Design review of a minibinder against a GNAT family N-acetyltransferase

Target sequence: MYFTIRTARPADVHGILAADIAAGRTSFSEAERFADGISAAVADPTRLVVVAEARDDTTAEGGSGVVGWAKTHYWDYADGPAPAGHYLGGVTVRPEFRRMGLAAQLTEARLHWMWERAEFAWYVVNARNEASLALHRRWGFWEVARGARFHTVAFDGGEGVLLSAARPQG

Starting binder, 79 residues: QISLSELTKEIDDYVSEILSGGSSSRSRRRSRARRLSRKLAEYYGDDDDSSSSSSRRRRSSRQFDENGNFVDDFDDDDD

Folding the sequences together gives this model.
Amino acid sequence: MYFTIRTARPADVHGILAADIAAGRTSFSEAERFADGISAAVADPTRLVVVAEARDDTTAEGGSGVVGWAKTHYWDYADGPAPAGHYLGGVTVRPEFRRMGLAAQLTEARLHWMWERAEFAWYVVNARNEASLALHRRWGFWEVARGARFHTVAFDGGEGVLLSAARPQG
Amino acid sequence: QISLSELTKEIDDYVSEILSGGSSSRSRRRSRARRLSRKLAEYYGDDDDSSSSSSRRRRSSRQFDENGNFVDDFDDDDD
């Protein structure tokens, strides 16, 4: 079994929703709203949606299925310390495929796409999510601000961190 | 013990039904969703009686902006 990272298509909305429900990130009551949001993101040229797809080269045509997904988000306005620009906008990996580096690969795909379009990539995260903060240092993310809200994003516990990463040299 | 592969298949079937506009009644869909929610809670170790003195914690839900677009923070359970 191996995995590929690719740009999502409209047909992937089914697998993205199922992965997010299986990971406990989207409730069944939110399922249709989530699917609508993903469909809009797939169709939006200012945003990227990517999937991690499992392949099995020992069965017929490599069994497939979305085991993880990620997207970007775009704001065309600044809001206090949070600038206009491209933001990492969610990542989910199915529980049985965690700790295999898939979230990192999905994030690298998003960062590559964002850095083709802007010098800075942006990220907001709950201040209590120390694991994510530590992980994102590998891409050069620096803390820019803390606050209860950045753009439309609020945080459980009342504190989030705004971070930025500059395009690598080149 | 809940098999994750069986649960995944049930979730995939449910998602196919709701996205295709399937013929199941709204009541039947809600009943199935509640059953699957309980199975997910069991898989994640959230059992009916082990909440001791603390109230049952809801799993994190997606945040949606005022335009209906969702934005999410990262969670440590993904990597």

All structures and binding effects described here were computed, and none was measured.

The L4→I + I11→F + Y44→F + Q63→E variant was predicted to bind far worse than the starting design. It could not be placed reliably on the target. Binder I11 had rested against target A18, I21 and A22, and binder Y44 had hydrogen-bonded to the backbone of target A22. Crowding at the first site or loss of the hydroxyl at the second could have mattered, but neither was isolated.

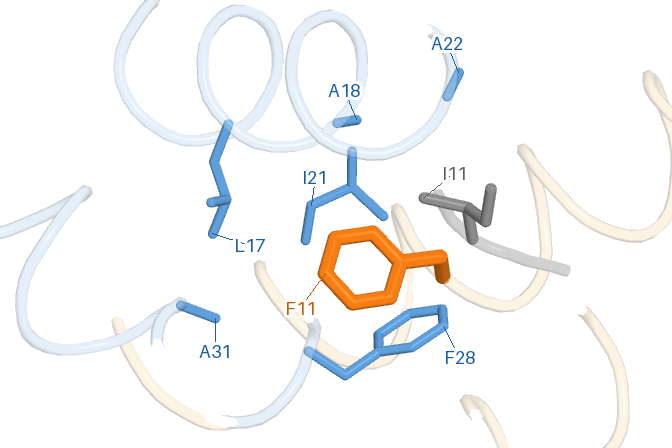
Binder I11→F near target A18, I21 and A22, with the old side chain gray, the new one orange and target residues blue. In every panel, a dashed line is a polar contact in that particular model; the discussion ignores those that don't recur across predictions.

Adding I11→K + F70→Q + F74→Y + D76→Q to the starting design made predicted binding much weaker. Again no dependable complex emerged. Two hydrophobic binder residues became polar: I11, and F70, which had contacted target F34, G37, I38, W69 and K71. Polar groups probably suited these surfaces poorly, though the individual costs were unknown.

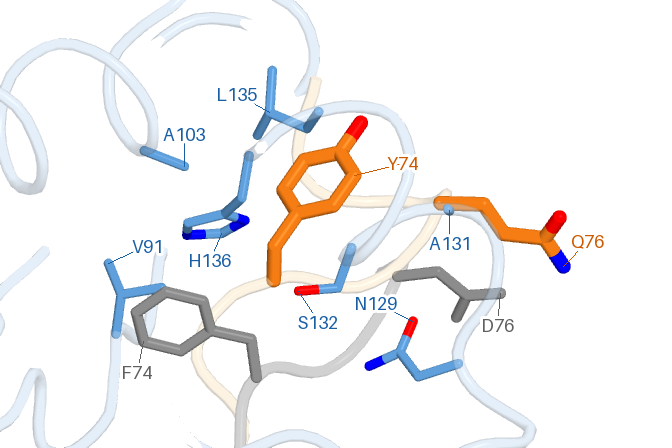
Binder F74→Y + D76→Q near target V91, N129 and S132.

The S60→T + F74→T + D76→V + D78→T variant was expected to bind about as tightly as the starting design. In the binder's long loop, T74 kept contact with target V91 and added a backbone hydrogen bond to target N129, while V76 reached target A131 and S132. Binder T78 traded a salt bridge with target R98 for a backbone hydrogen bond with target R99. Gains and losses may have cancelled.

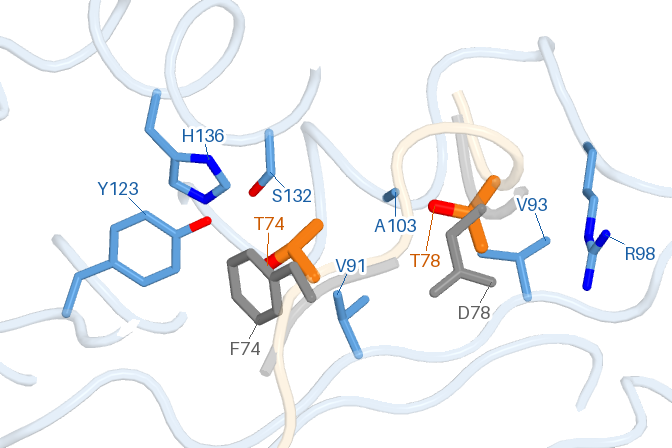
Binder F74→T + D78→T near target V91, V93, R98 and H136.

With D79→N, computed binding stayed put. The binder's terminal aspartate had hydrogen-bonded to the backbone of target G101 and touched target A103, whereas asparagine only grazed target R99. Those terminal contacts apparently contributed little.

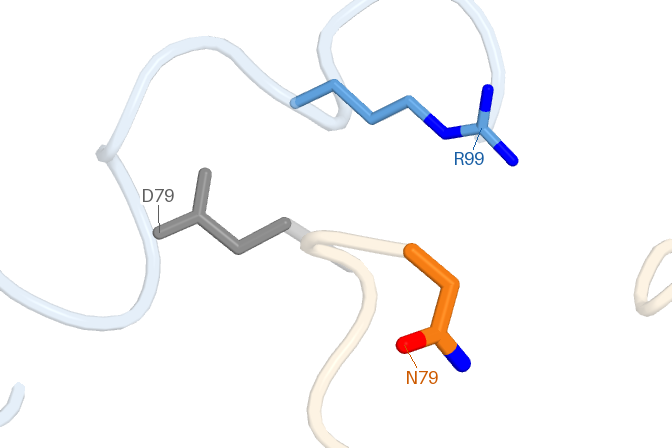
Binder D79→N near target R99, with the old binder overlaid on the new pose.

Predicted affinity following D73→M was essentially unchanged. Binder D73 had only brushed target V124, while methionine lay against target W75, G89 and V153. However, binder V71 lost its own contacts with target W75 and V153, so the loop seemed to exchange one hydrophobic contact for another.

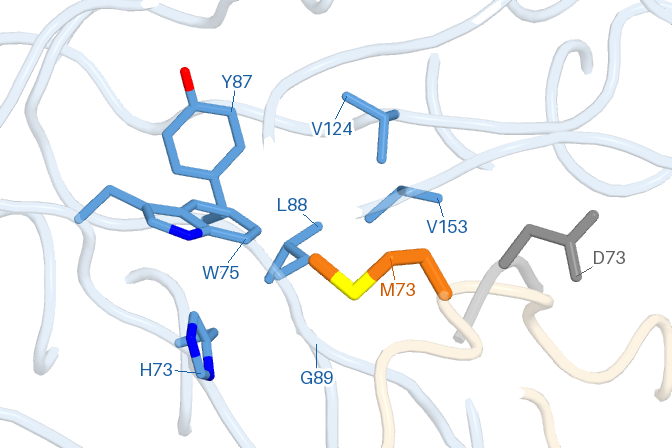
Binder D73→M near target W75, G89 and V153.

For T8→D, modelled binding held steady. In the binder's first helix, threonine had scarcely reached target R94 and E96. Aspartate formed a salt bridge with the arginine but also sat near the glutamate, whose repulsion may have offset the attraction.

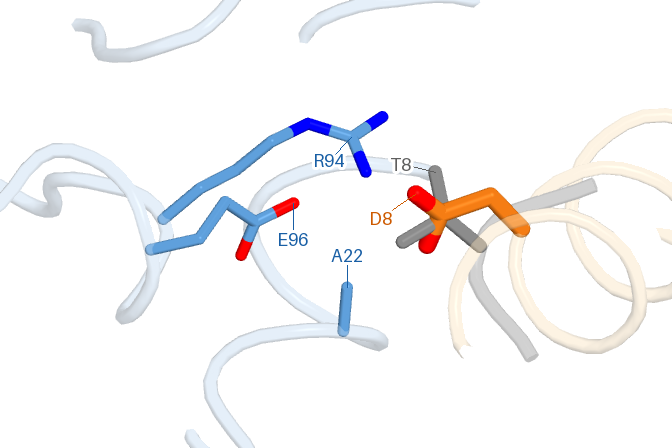
Binder T8→D near target R94 and E96.

Adding S61→T + R62→Y + F64→L + E66→D weakened predicted binding. The binder shifted on the target. Its R62 had formed a salt bridge with target D20 and contacted target R25, F34, W69 and T92, but tyrosine kept only R25. Binder L64 lost the phenylalanine's contacts with target E30, R33 and F34. Either loss could have loosened the loop.

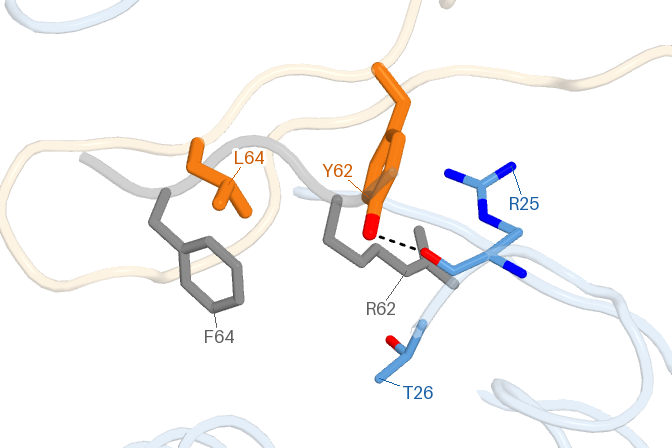
Binder R62→Y + F64→L near target R25 and T26, with the old binder overlaid on the new pose.

Taken alone, T8→Y was expected to bind about as well as the starting design, still the best design so far. The tyrosine reached target A22, R94 and E96 and hydrogen-bonded to E96. Since neither aspartate nor tyrosine helped, binder position 8 appeared tolerant but peripheral.

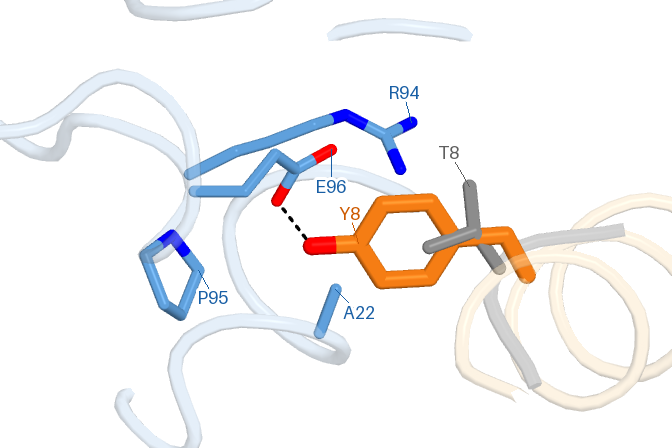
Binder T8→Y near target A22, R94 and E96.

With L40→W, predicted binding went up sharply. Leucine in the binder's second helix had touched target I21 and A22. Tryptophan lay against target A22, G24 and F28 and hydrogen-bonded to the target backbone at I21 and A22. Binder I11 and Y14 also gained interactions with target F28. The indole probably suited this site because it offered both a broad hydrophobic face and a donor for backbone carbonyls. This became the best design so far, and W40 was carried forward.

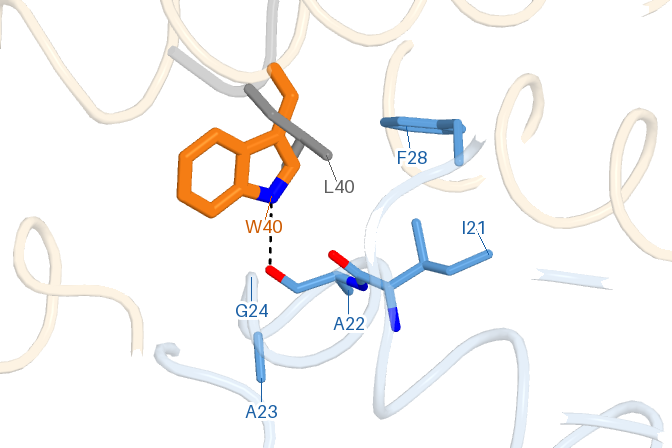
Binder L40→W near target I21, A22, G24 and F28.

Computed affinity following S16→P + D72→G + D76→P + D77→E was far lower than that of the W40 design. The pose moved, and binder residues 12 and 16 both lost hydrogen bonds to target H14. Binder G72 gave up a salt bridge with target R25, although binder E77 formed one. Proline may have distorted the first helix, but the loop substitutions could also have contributed.

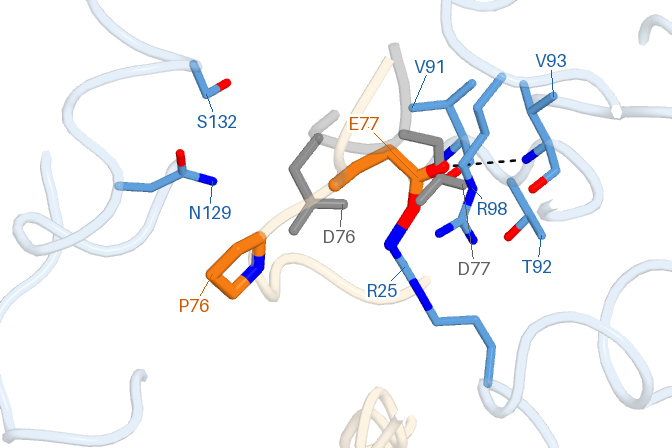
Binder D76→P + D77→E near target R25, V91 and N129.

For I18→V + R62→Y + F64→W + F74→N, predicted binding improved over the W40 design. Binder V18 kept the contacts with target A31 and E32. Binder Y62 replaced the salt bridge to target D20 with a hydrogen bond, removed a positive charge beside target R25 and reached target F34. Binder W64 covered target R33 and F34, where phenylalanine had touched only R33. Binder N74, replacing a loosely engaged phenylalanine, hydrogen-bonded to the backbone of target V124 and, through its own backbone, to target N129.

No single substitution could take the credit, and R62→Y had also appeared in a variant predicted to be weaker, so its value may have depended on its neighbors. All four were carried forward in the new best design so far.

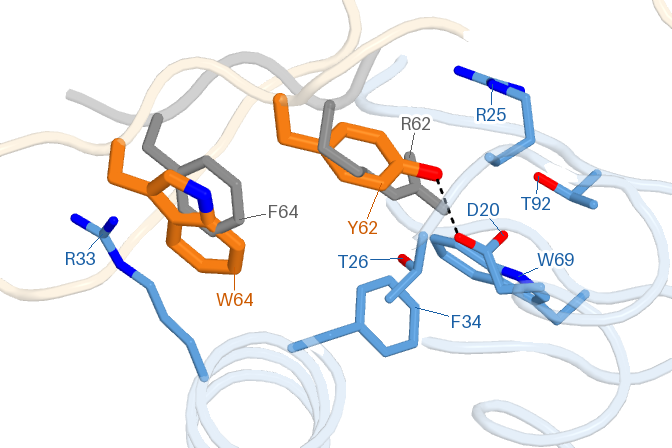
Binder R62→Y + F64→W near target D20, R25, R33 and F34.

Adding I11→L to that design made predicted binding much weaker. Leucine touched the same target residues, A18, I21, A22 and F28, but binder W40 lost its hydrogen bond to target I21 and its contact with target G24. Isoleucine's branching may have helped seat the tryptophan, although these small changes did not fully explain so large a drop.

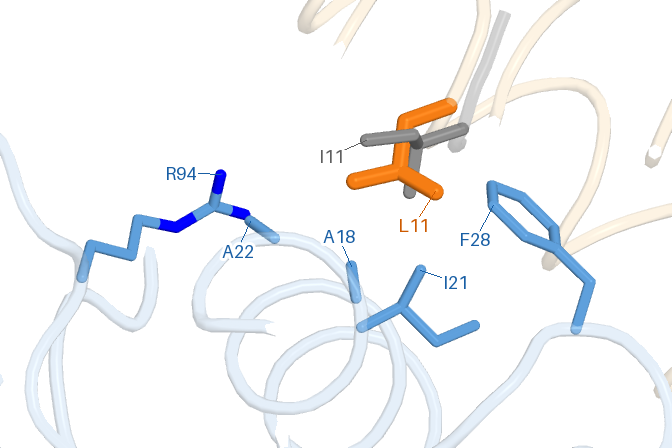
Binder I11→L near target A18, I21, A22 and F28.

The L19→Q + Y44→A + Y62→K + F70→V variant was expected to bind far less tightly than the best design so far. Its position on the target was uncertain. It removed a binder leucine from target V13 and H14, and binder aromatic rings from target P95 and E96, from D20 and F34, and from I38 and W69. The loss of so much hydrophobic surface was a plausible cause.

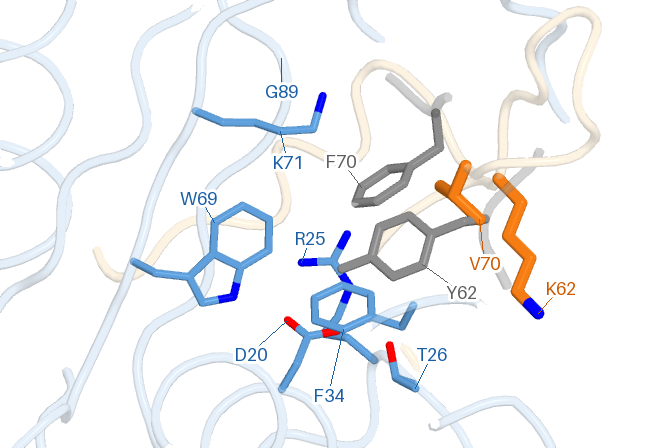
Binder Y62→K + F70→V near target D20, F34 and W69, with the variant overlaid on the earlier design's pose.

With L4→R, modelled binding went down. Like leucine, arginine at the start of the binder's first helix touched target E96, and it formed no salt bridge despite the opposite charge. The contacts did not explain the decline.

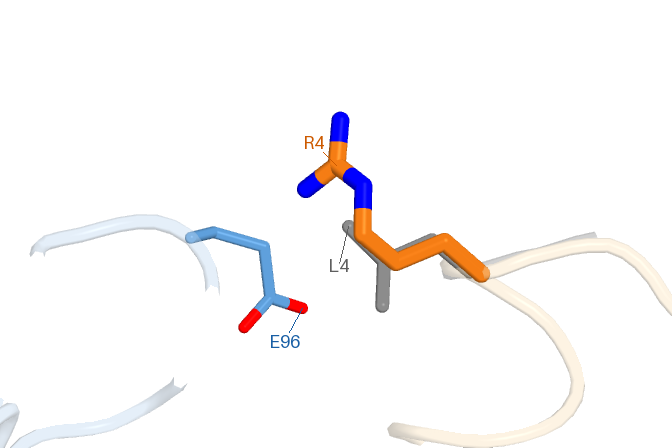
Binder L4→R beside target E96.

Predicted affinity following V15→N was far lower. No reliable placement was found. Binder V15 had sat against target H14, L17 and A18, where a polar amide would probably shed water without finding good partners. Asparagine is also a poor helix former.

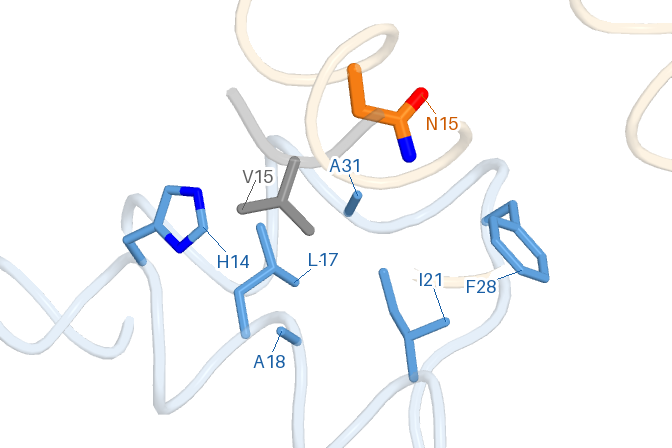
Binder V15→N near target H14, L17 and A18, with the variant overlaid on the earlier design's pose.

For D76→K, computed binding remained about level with the best design so far. Both residues merely skimmed target N129, suggesting that charge mattered little at this loop position. The substitution was not kept.

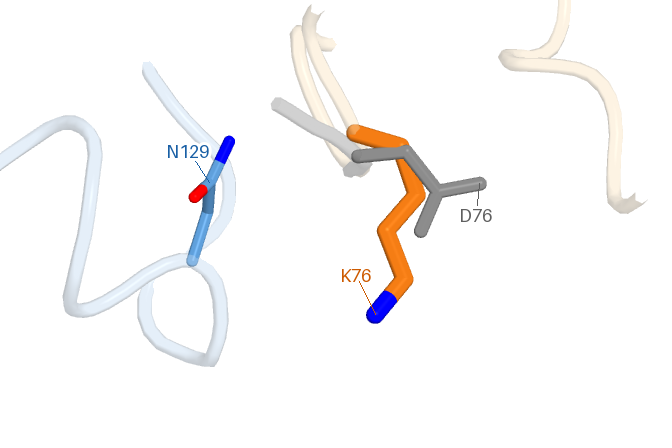
Binder D76→K beside target N129.

The best design overall carried I18→V + L40→W + R62→Y + F64→W + F74→N. It had a confidently modelled interface and was predicted to bind far better than the start.

Final sequence: QISLSELTKEIDDYVSEVLSGGSSSRSRRRSRARRLSRKWAEYYGDDDDSSSSSSRRRRSSYQWDENGNFVDDNDDDDD

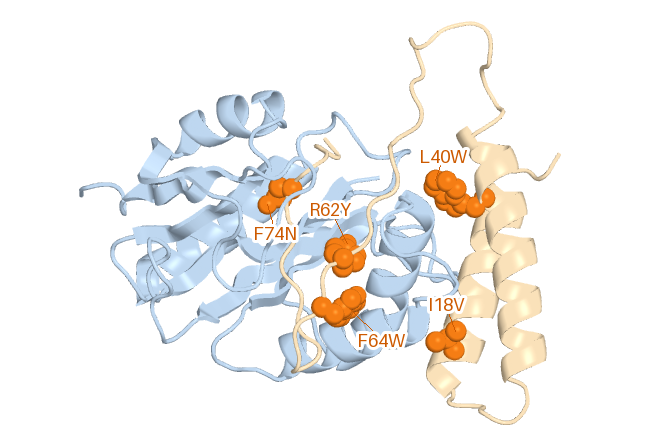
The final complex, with the target pale blue, the binder pale orange and side chains that differ from the start as orange spheres.

The predictions favored close hydrophobic packing between the binder's helices and the target surface from H14 to F28. Single substitutions supported tryptophan at binder position 40, with its backbone hydrogen bonds, isoleucine at 11 and valine at 15. They also supported leucine over arginine at 4. With less certain individual contributions, the predictions favored aromatic binder residues Y62, W64 and F70 around target F34, and binder N74 hydrogen-bonding near target V124 and N129.

Binder positions 8, 73, 76 and 79 tolerated the substitutions tried, and extra contacts there brought no predicted gain. The changes to avoid were a polar residue at binder position 15, even a conservative swap at 11 and, on evidence from combined substitutions only, proline at 16 or loss of the rings at 44 and 70.